User: This site sets a mixed chemical problem: a greasy, aromatic strand surface edged with lysines and other polar groups. A binder has to bury side chains in the middle and still satisfy charge and hydrogen bonds at the rim. The target is an invasion associated locus B family protein from Hyphomicrobiales, and the binder is a nanobody. I'd like to go through single replacements, each made on the incumbent, the best design so far.
Target sequence: MRTAPLHVLLFAASAAFATTAWAQQPKPATQPTKPAAAAPAKPAAAAPAAGSPMLLLESKDWKAITAAGQKGKICFALTEPQKMEPPTLNHGKVYFFLTTRPAESVRNEPMLQVGYTLKEGSKVVLDVDGRKFQMFTRGDSAWLDNNVEPAGLIDALKKGKKLTATGTSGRGNPTNYAFSIAGLSGALDAVAKECK
Starting nanobody: EVQLVESGGGLVQPGGSLRLSCAASGFTSSSDIDSWVRQAPGKGLEWVSYIIQSIGIINYADSVKGRFTISRDNSKNTLYLQMNSLRAEDTASYYCARLQLSGDLKYVWGQGTLVTVSS

Co-folded model of the target and the binder:
């Protein structure tokens, strides 16, 4: 009897952010900004503007990023797929996220984001070495079903070798993504340290 | 290659409103981090606002909270900044910037649009 609307509403409610103090870190820095031509003279070399999202570390195939959220600091670990099937489709950019929002007691919340609209009412199935976890879909994103605990997925990922995600495009085509787990533990450690 | 083009700047009296637009061309992702950054005459860059639409994050600098609203229209690949209750200290060149999460985490910048708040 679990429905996608309730979980989507919970995630959507967290989108109503208010700004909070942004912890400014000297390392790692964001990428240099492009010099801009403007009527007043532009700065010579760009440094990251204070308050911008910041890379915590890059751990093999995973990145960890911190940012300010409405109720405090947030952190997320992310990776891109190593392989996308079928190779003949335009998948756009595909990411797997694990998001931590300490002020809201959310830790390592999984989300798949793809570059197309997923078929309405379809599920994404995550597979970690044969253990399966269902995700509900909305638009170009998927989240774990109500009855699936994130801790179970995280435990499987830490012990596993492979993560795949299988979804359905808006036209009904099956899609499959293979993600590396290499560097996951380093990214999760960085997130846990920064977002206690 | 992604290109960003700002528009909507101009001269406005204190208390007025403007809406800035940033049109993106090329491939874009709702997970990229879209920002407004401003530079007042003779000053450094100041972050104004950013949005990461895919994970529902919106944030504002304290100086603009309650007056400015960032939004994105994915169907038009356009980022907006609604600026209300403008003050003289909001006078600046306004730039949109995108941090692409794929690859080397590189910024793409627009060329800027000038906002002047003056009697």
């Amino acid at each position: 009897m679990r429905t996608a609307p309730l979980h989507v509403l919970l995630f959507a409610a967290s989108a109503a952010f208010a700004t909070t103090a942004w912890a400014q870190q000297p390392k790692p820095a964001t990428q240099p900004t492009k010099p801009a031509a403007a009527a007043p003279a532009k700065p010579a070399a760009a440094a990251p503007a204070a308050g911008s999202p910041m890379l915590l570390l890059e751990s093999k195939d995973w990145k960890a990023i911190t940012a300010a959220g409405q109720k405090g600091k947030i952190c997320f670990a992310l990776t891109e797929p190593q392989k996308m099937e079928p190779p003949t489709l335009n998948h756009g950019k595909v990411y797997f996220f694990l998001t931590t929002r300490p002020a809201e007691s959310v830790r390592n919340e999984p989300m798949l984001q793809v570059g197309y609209t997923l078929k309405e009412g379809s599920k994404v199935v995550l597979d970690v070495d044969g253990r399966k976890f269902q995700m509900f879909t909305r638009g170009d994103s998927a989240w774990l079903d109500n009855n699936v605990e994130p801790a179970g997925l995280i435990d499987a990922l830490k012990k596993g070798k492979k993560l795949t995600a299988t979804g359905t495009s808006g036209r009904g085509n099956p899609t499959n993504y293979a993600f590396s787990i290499a560097g996951l533990s380093g990214a999760l450690d960085a997130v846990a340290k920064e977002c206690k | 290659e992604v290109q960003l083009v700002e528009s909507g700047g101009g001269l406005v009296q204190p208390g007025g409103s403007l809406r800035l637009s940033c049109a993106a061309s090329g491939f874009t992702s709702s997970s990229d981090i879209d920002s407004w950054v401003r530079q007042a005459p003779g000053k450094g860059l100041e972050w104004v606002s950013y949005i990461i639409q895919s994970i529902g994050i919106i944030n504002y600098a304290d100086s603009v909270k309650g007056r400015f609203t960032i939004s994105r229209d994915n169907s038009k690949n356009t980022l907006y900044l609604q600026m209300n209750s403008l003050r003289a200290e909001d006078t600046a060149s306004y730039y949109c910037a995108r941090l692409q999460l794929s690859g080397d985490l590189k910024y793409v910048w627009g060329q800027g649009t000038l906002v002047t708040v003056s009697s």
What does the starting interface look like?

Reply: Structures and outcomes here are all computed, not measured, and the predicted effects on binding may be wrong. Numbering runs sequentially along each chain. In the model, CDR3 residue L101 lies on target L78, Y95 and F97, while I52 and I55 of CDR2 cover target F76. Around them, the CDR1 serines and S102 of CDR3 meet polar partners: target K93, Q113 and D140.

User: Start with CDR3. Would S102→F tighten or loosen the grip on the target?

Reply: Loosen it, by prediction; the incumbent stays as it is. S102 hydrogen-bonds to target K93 and, through its backbone, to Y95. F102 keeps the backbone bond and lies against E80, K93 and Y95, but its side chain can't hydrogen-bond. That loss probably outweighs the added surface.

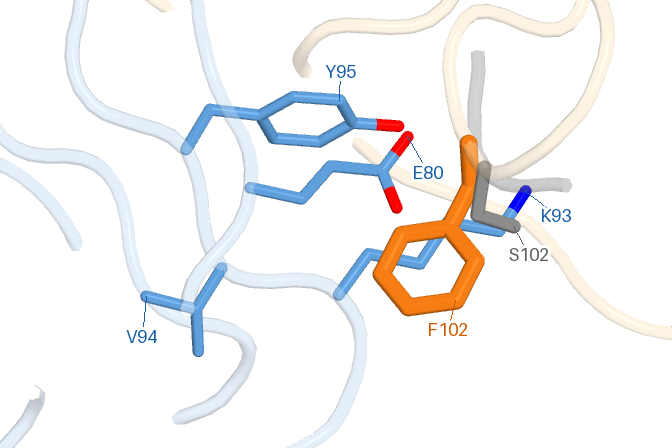
S102→F in close-up, with the old side chain gray, the new one orange and target residues E80, K93, V94 and Y95 blue. Each close-up shows one of several predicted models, with close polar atoms joined by dashes; only those that persist from model to model count as bonds in the text.

User: Glutamine is polar, though. Should I expect S102→Q to boost binding?

Reply: No, expect a decline, so S102 remains. Q102 touches E80, K93 and Y95 and keeps the backbone bond to Y95, yet the modelled hydrogen bond to K93 is gone here too. Its loss could explain both variants. L101 also gives up its backbone bond to K63, which may add to the cost.

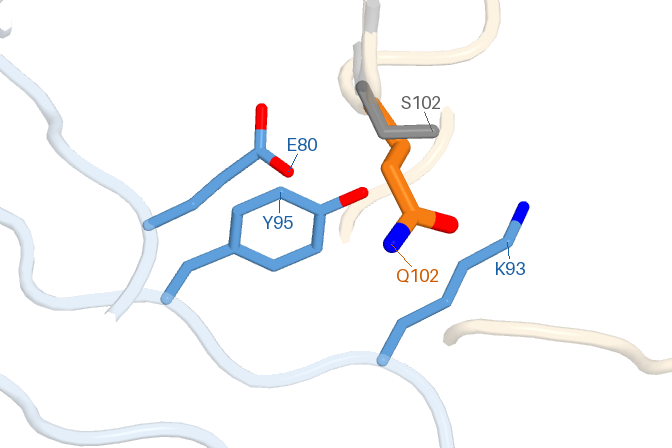
S102→Q in close-up, with target residues E80, K93 and Y95.

User: Next door, if G103→S were made, would you call the result a stronger or weaker binder?

Reply: Neither; it is predicted to be comparable to before, and the incumbent stands. G103 makes a backbone hydrogen bond to target K63. S103 loses it and only grazes E58, K63 and E80. That bond seems to matter little here, or small shifts elsewhere make up for it.

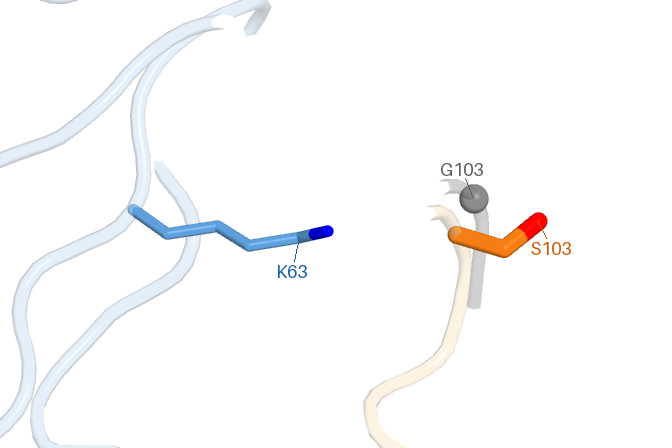
G103→S in close-up, with target residue K63.

User: Turning to CDR1, tell me whether F27→L leaves the binder binding the target better or worse than the running best.

Reply: Better, by prediction, so L27 is carried forward. The contacts don't clearly say why. F27 covers target G92 and K93, whereas L27 keeps only K93. Elsewhere, the Y50 side chain gains a hydrogen bond to the backbone of G51, while W47 leaves that same glycine.

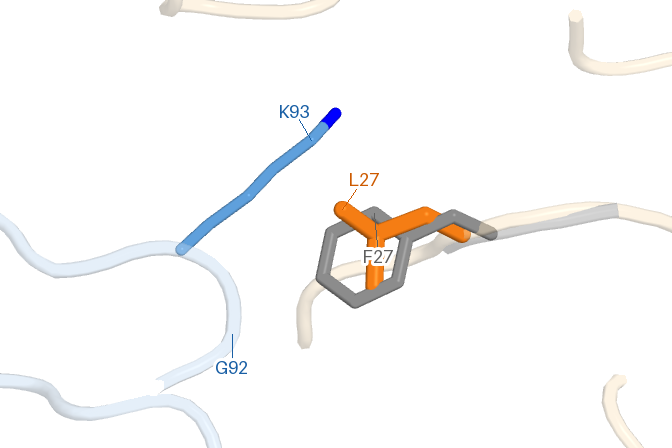
F27→L in close-up, with target residues G92 and K93.

User: Were the binder to carry S30→I as well, how would it fare against the target relative to the running best?

Reply: Likely much worse than the reference, so S30 stays. The serine hydrogen-bonds to target D140. I30 can't do that with its side chain and rests on Q113 instead, while S29 and S31 both lose their hydrogen bonds to Q113. A greasy side chain seems a poor fit for this polar corner.

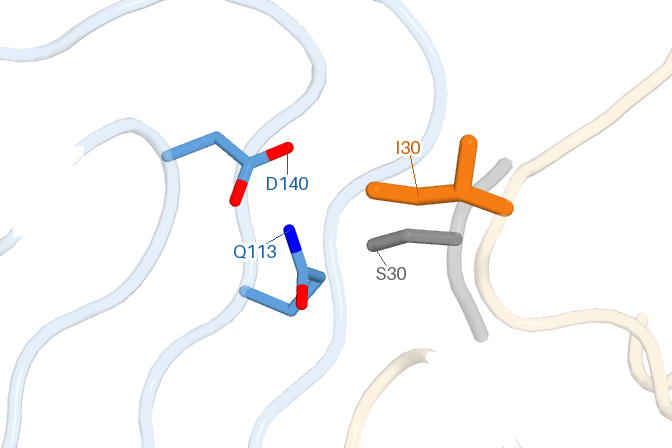
S30→I in close-up, with target residues Q113 and D140.

User: Back in CDR3, does L101→F reduce the binder's affinity for the target?

Reply: No, affinity is predicted to increase, and F101 joins L27 in the incumbent. L101 sits on target L78, Y95 and F97; F101 covers those and reaches I65 and F76 too. The larger aromatic ring probably buries more of the greasy strand surface. In this pose that appears to outweigh the loss of two backbone bonds to K63, from residues 101 and 103, and of a salt bridge between D32 and K93.

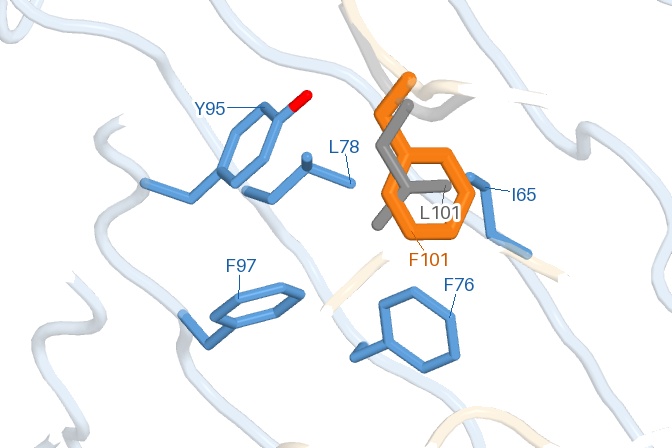
L101→F in close-up, with target residues I65, F76, L78, Y95 and F97.

User: In CDR2, would I55→L tighten or loosen the grip on the target?

Reply: Tighten it, by prediction; the incumbent now carries L27, F101 and L55. I55 packs against target F76 and F97 and makes a backbone hydrogen bond to R101. The binder's new L55 keeps all of this and adds M111. Leucine's differently branched side chain may simply fill this greasy spot better.

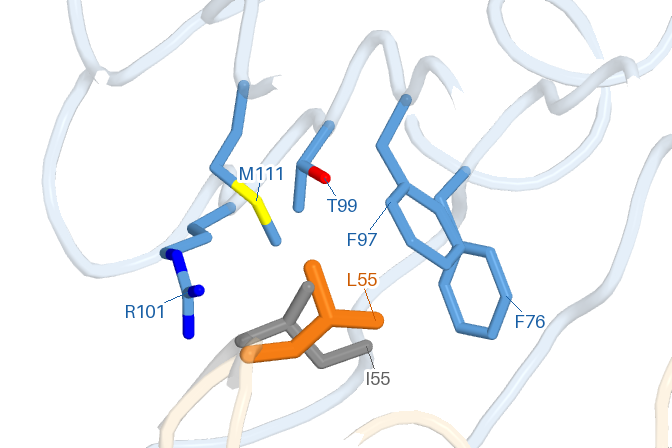
I55→L in close-up, with target residues F76, F97, T99, R101 and M111.

User: Should I expect S31→F, in CDR1, to boost binding?

Reply: No, expect a steep decline; S31 is kept. The serine touches target Y95 and F97 and hydrogen-bonds to Q113. F31 spreads over F76, L78, Y95 and F97 but loses that bond, and its neighbours S29 and S30 lose theirs to Q113 and D140. The bulky ring probably disturbs the polar contacts of the whole loop.

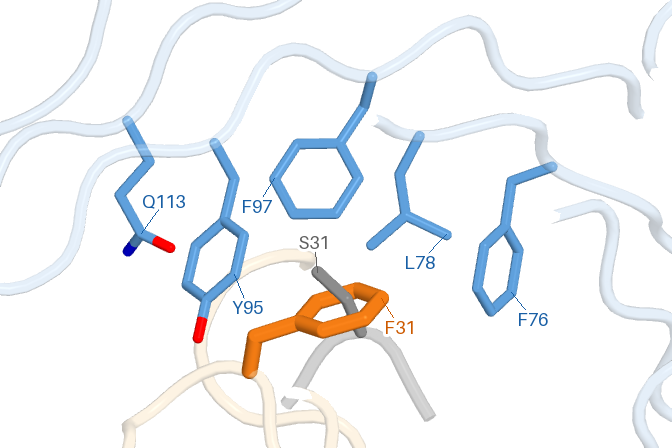
S31→F in close-up, with target residues F76, L78, Y95, F97 and Q113.

User: If L55→V were made in the binder, would you call the result a stronger or weaker binder?

Reply: Much weaker, by prediction, so the binder keeps L55. V55 still meets target F76 and M111, but contact with F97 and the backbone bond to R101 disappear. Valine's shorter side chain probably leaves the greasy spot underfilled. I58 also loses its contacts with Q70, so the damage isn't purely local.

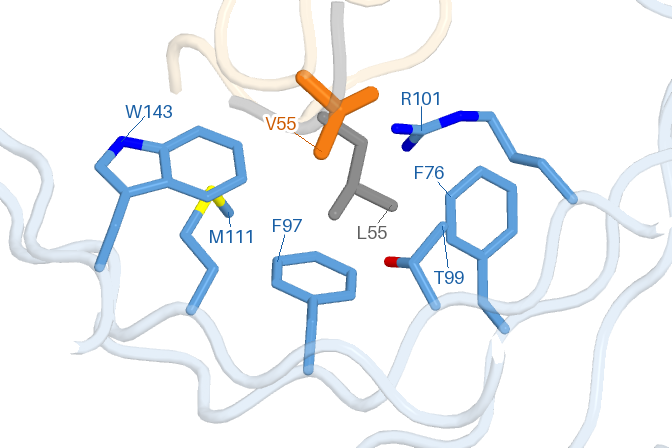
L55→V in close-up, with target residues F76, F97, T99, R101, M111 and W143.

User: Tell me whether N59→P, at the end of CDR2, leaves the binder binding the target better or worse than the running best.

Reply: Worse, by prediction; N59 stays. P59 still rests on target A68, just as the asparagine does. The change shows next door, where I58 loses its backbone-to-backbone hydrogen bond with Q70 and its packing there. Proline's rigid backbone may be what upsets that pairing.

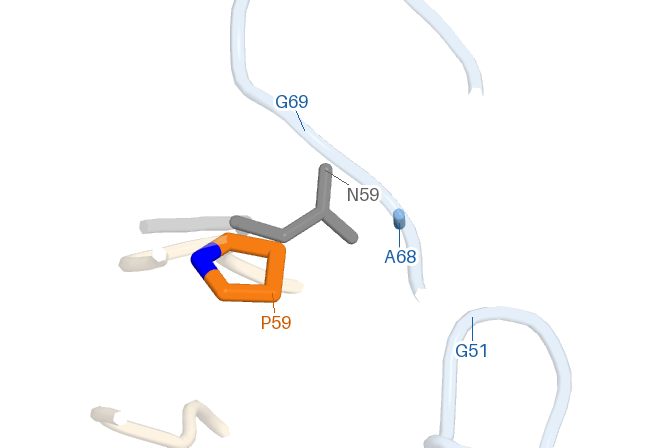
N59→P in close-up, with target residues G51, A68 and G69.

User: Were the binder to carry L105→V, in CDR3, how would it fare against the target relative to the running best?

Reply: Likely worse than the reference, so L105 is retained. Both side chains pack on target L55 and K63, so the contacts at this position don't explain the drop. Valine is smaller and may fill the space less well. Further off, I58 loses its contacts with Q70, while N59 gains a hydrogen bond to the backbone of A68.

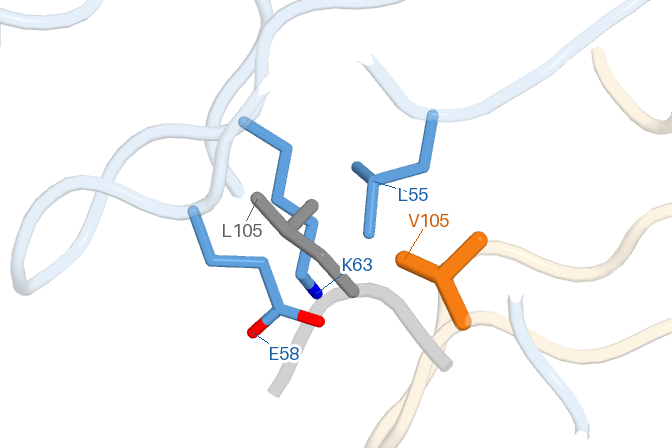
L105→V in close-up, with target residues L55, E58 and K63.

User: And a polar side chain there: does L105→Q reduce the binder's affinity for the target?

Reply: Yes, affinity is predicted to decrease, and L105 stays again. Q105 loses target L55 and has only a slight touch on K63. Glutamine's polar end is probably a poor substitute for leucine against a greasy neighbour. S102 gains a hydrogen bond to Y95, but I52 drops its contact with F76.

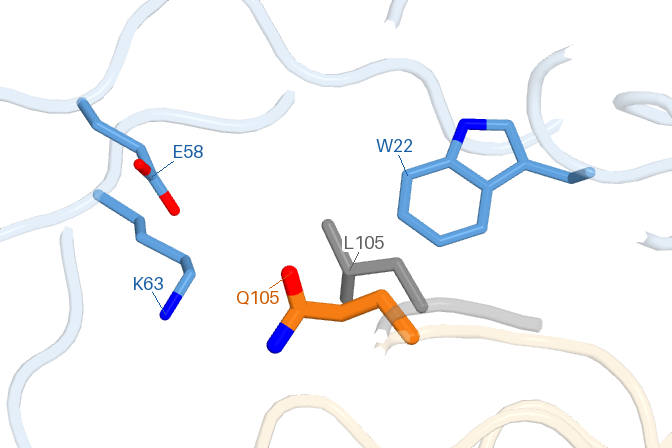
L105→Q in close-up, the old binder laid onto the new pose, with target residues W22, E58 and K63.

User: Back to CDR2. Would I58→V tighten or loosen the grip on the target?

Reply: Neither, likely, and the incumbent keeps I58. Isoleucine packs on target Q70 and pairs with it backbone to backbone. V58 gives up the packing but holds the backbone pairing, which may be the part that counts. Y50 also picks up contacts with G51.

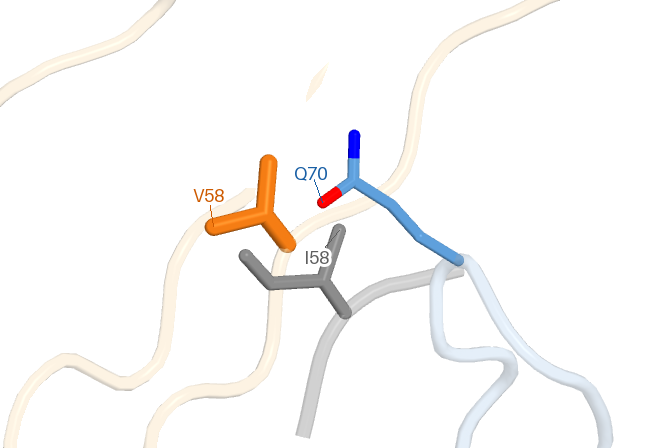
I58→V in close-up, with target residue Q70.

User: Should I expect F101→E to boost binding?

Reply: No, expect a steep decline; F101 stays. The phenylalanine lies among target I65, F76, L78, Y95 and F97, with a backbone hydrogen bond to K63. With E101 the model can't settle on a reliable way for the two proteins to dock, so no new contacts can be read. A negative charge is probably costly to bury among greasy and aromatic side chains.

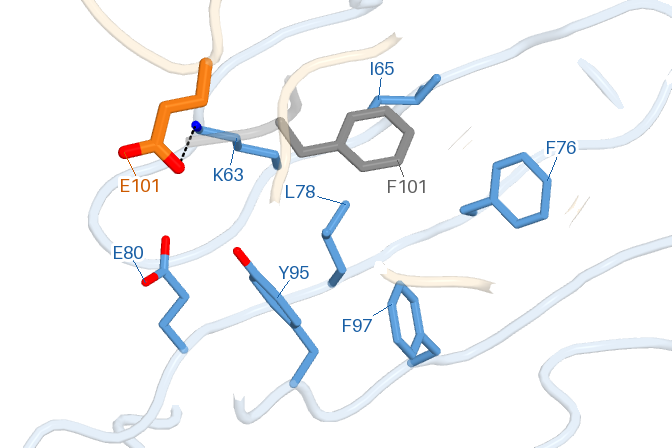
F101→E in close-up, with target residues K63, I65, F76, L78, E80, Y95 and F97.

User: If L55→W were made in the binder, would you call the result a stronger or weaker binder?

Reply: Much weaker, by prediction, so L55 holds its place. W55 touches more of the target, namely F76, F97, T99, M111 and W143, but loses the backbone bond to R101. In CDR1, L27 and S29 come away from K93, and S31 from Y95. Tryptophan is probably too big for this spot without shifting the rest of the binder.

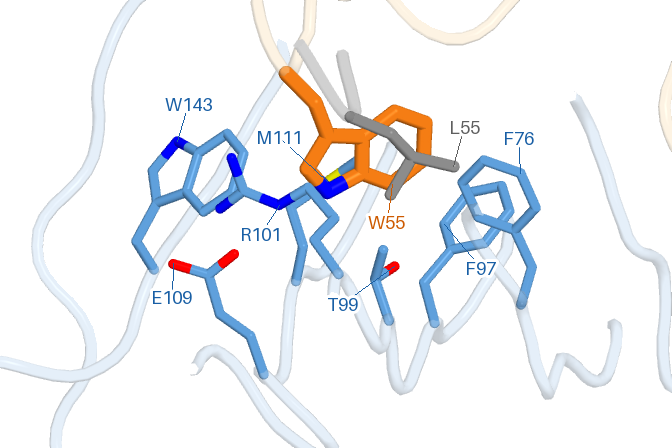
L55→W in close-up, with target residues F76, F97, T99, R101, E109, M111 and W143.

User: Tell me whether L27→I leaves the binder binding the target better or worse than the running best.

Reply: Neither; predicted binding looks about equal, and the incumbent keeps L27. Either side chain packs on target K93, and the two are alike in size and greasiness, which fits the level result. Y50 gains a hydrogen bond to the backbone of G51, with no clear benefit.

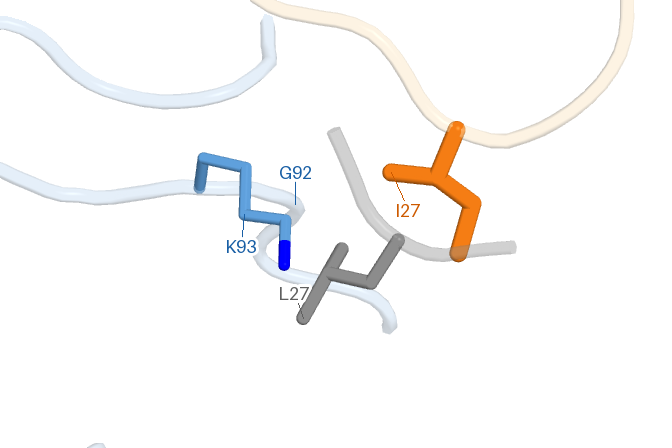
L27→I in close-up, with target residues G92 and K93.

User: Were the binder to carry L55→A, how would it fare against the target relative to the running best?

Reply: Likely much worse than the reference, so L55 remains. A55 has no lasting contact with the target: F76, F97, M111 and the backbone bond to R101 all go. Alanine is probably too small to reach them. F101 also loses its contact with F76.

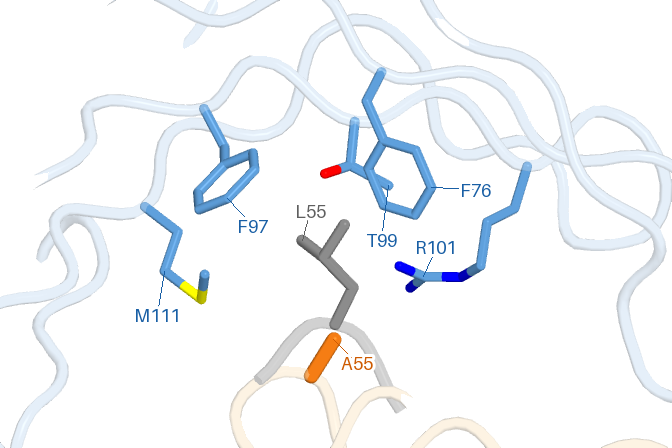
L55→A in close-up, with target residues F76, F97, T99, R101 and M111.

User: Which design stands as the best overall, and what does this target want from a binder?

Reply: The best is the nanobody carrying F27→L, L101→F and I55→L together, predicted to bind far better than the starting one.
Final nanobody: EVQLVESGGGLVQPGGSLRLSCAASGLTSSSDIDSWVRQAPGKGLEWVSYIIQSLGIINYADSVKGRFTISRDNSKNTLYLQMNSLRAEDTASYYCARLQFSGDLKYVWGQGTLVTVSS

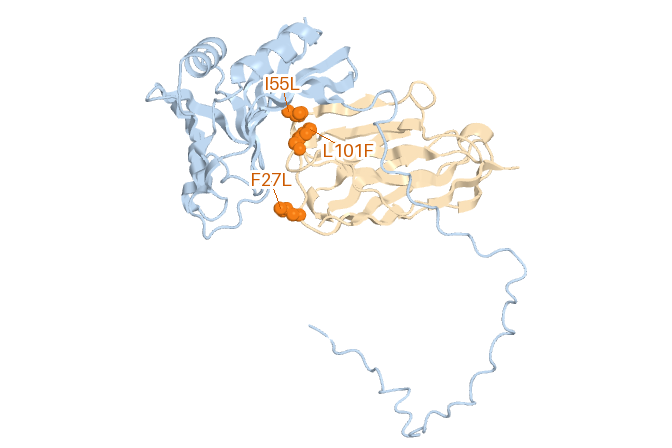
The whole final complex, target pale blue and binder pale orange, with the side chains that differ from the start as orange spheres.

The predictions favor a greasy centre with a polar rim. At binder position 101, a large aromatic side chain suits target I65, F76, L78, Y95 and F97: phenylalanine outdoes leucine, and glutamate fares very badly. Position 55 wants a mid-sized greasy side chain against F76, F97 and M111. Leucine is favored over isoleucine, while valine, alanine and tryptophan all fall far behind. Position 105 also favors leucine, over both valine and glutamine.

At the rim, serine is favored at 30 and 31, near D140 and Q113, though only one replacement was tried at each. Serine is favored at 102 too, where both phenylalanine and glutamine lose the hydrogen bond to K93. At 27, leucine and isoleucine look equal and leucine beats phenylalanine, for reasons the contacts leave open.

Positions 58 and 103 tolerate the one small change tried at each, but proline at 59 is best avoided, perhaps because it disturbs the backbone pairing with Q70. Above all, more contact is not always better: F102, F31 and W55 each touch more target side chains, yet each is predicted to bind worse, with a hydrogen bond lost every time.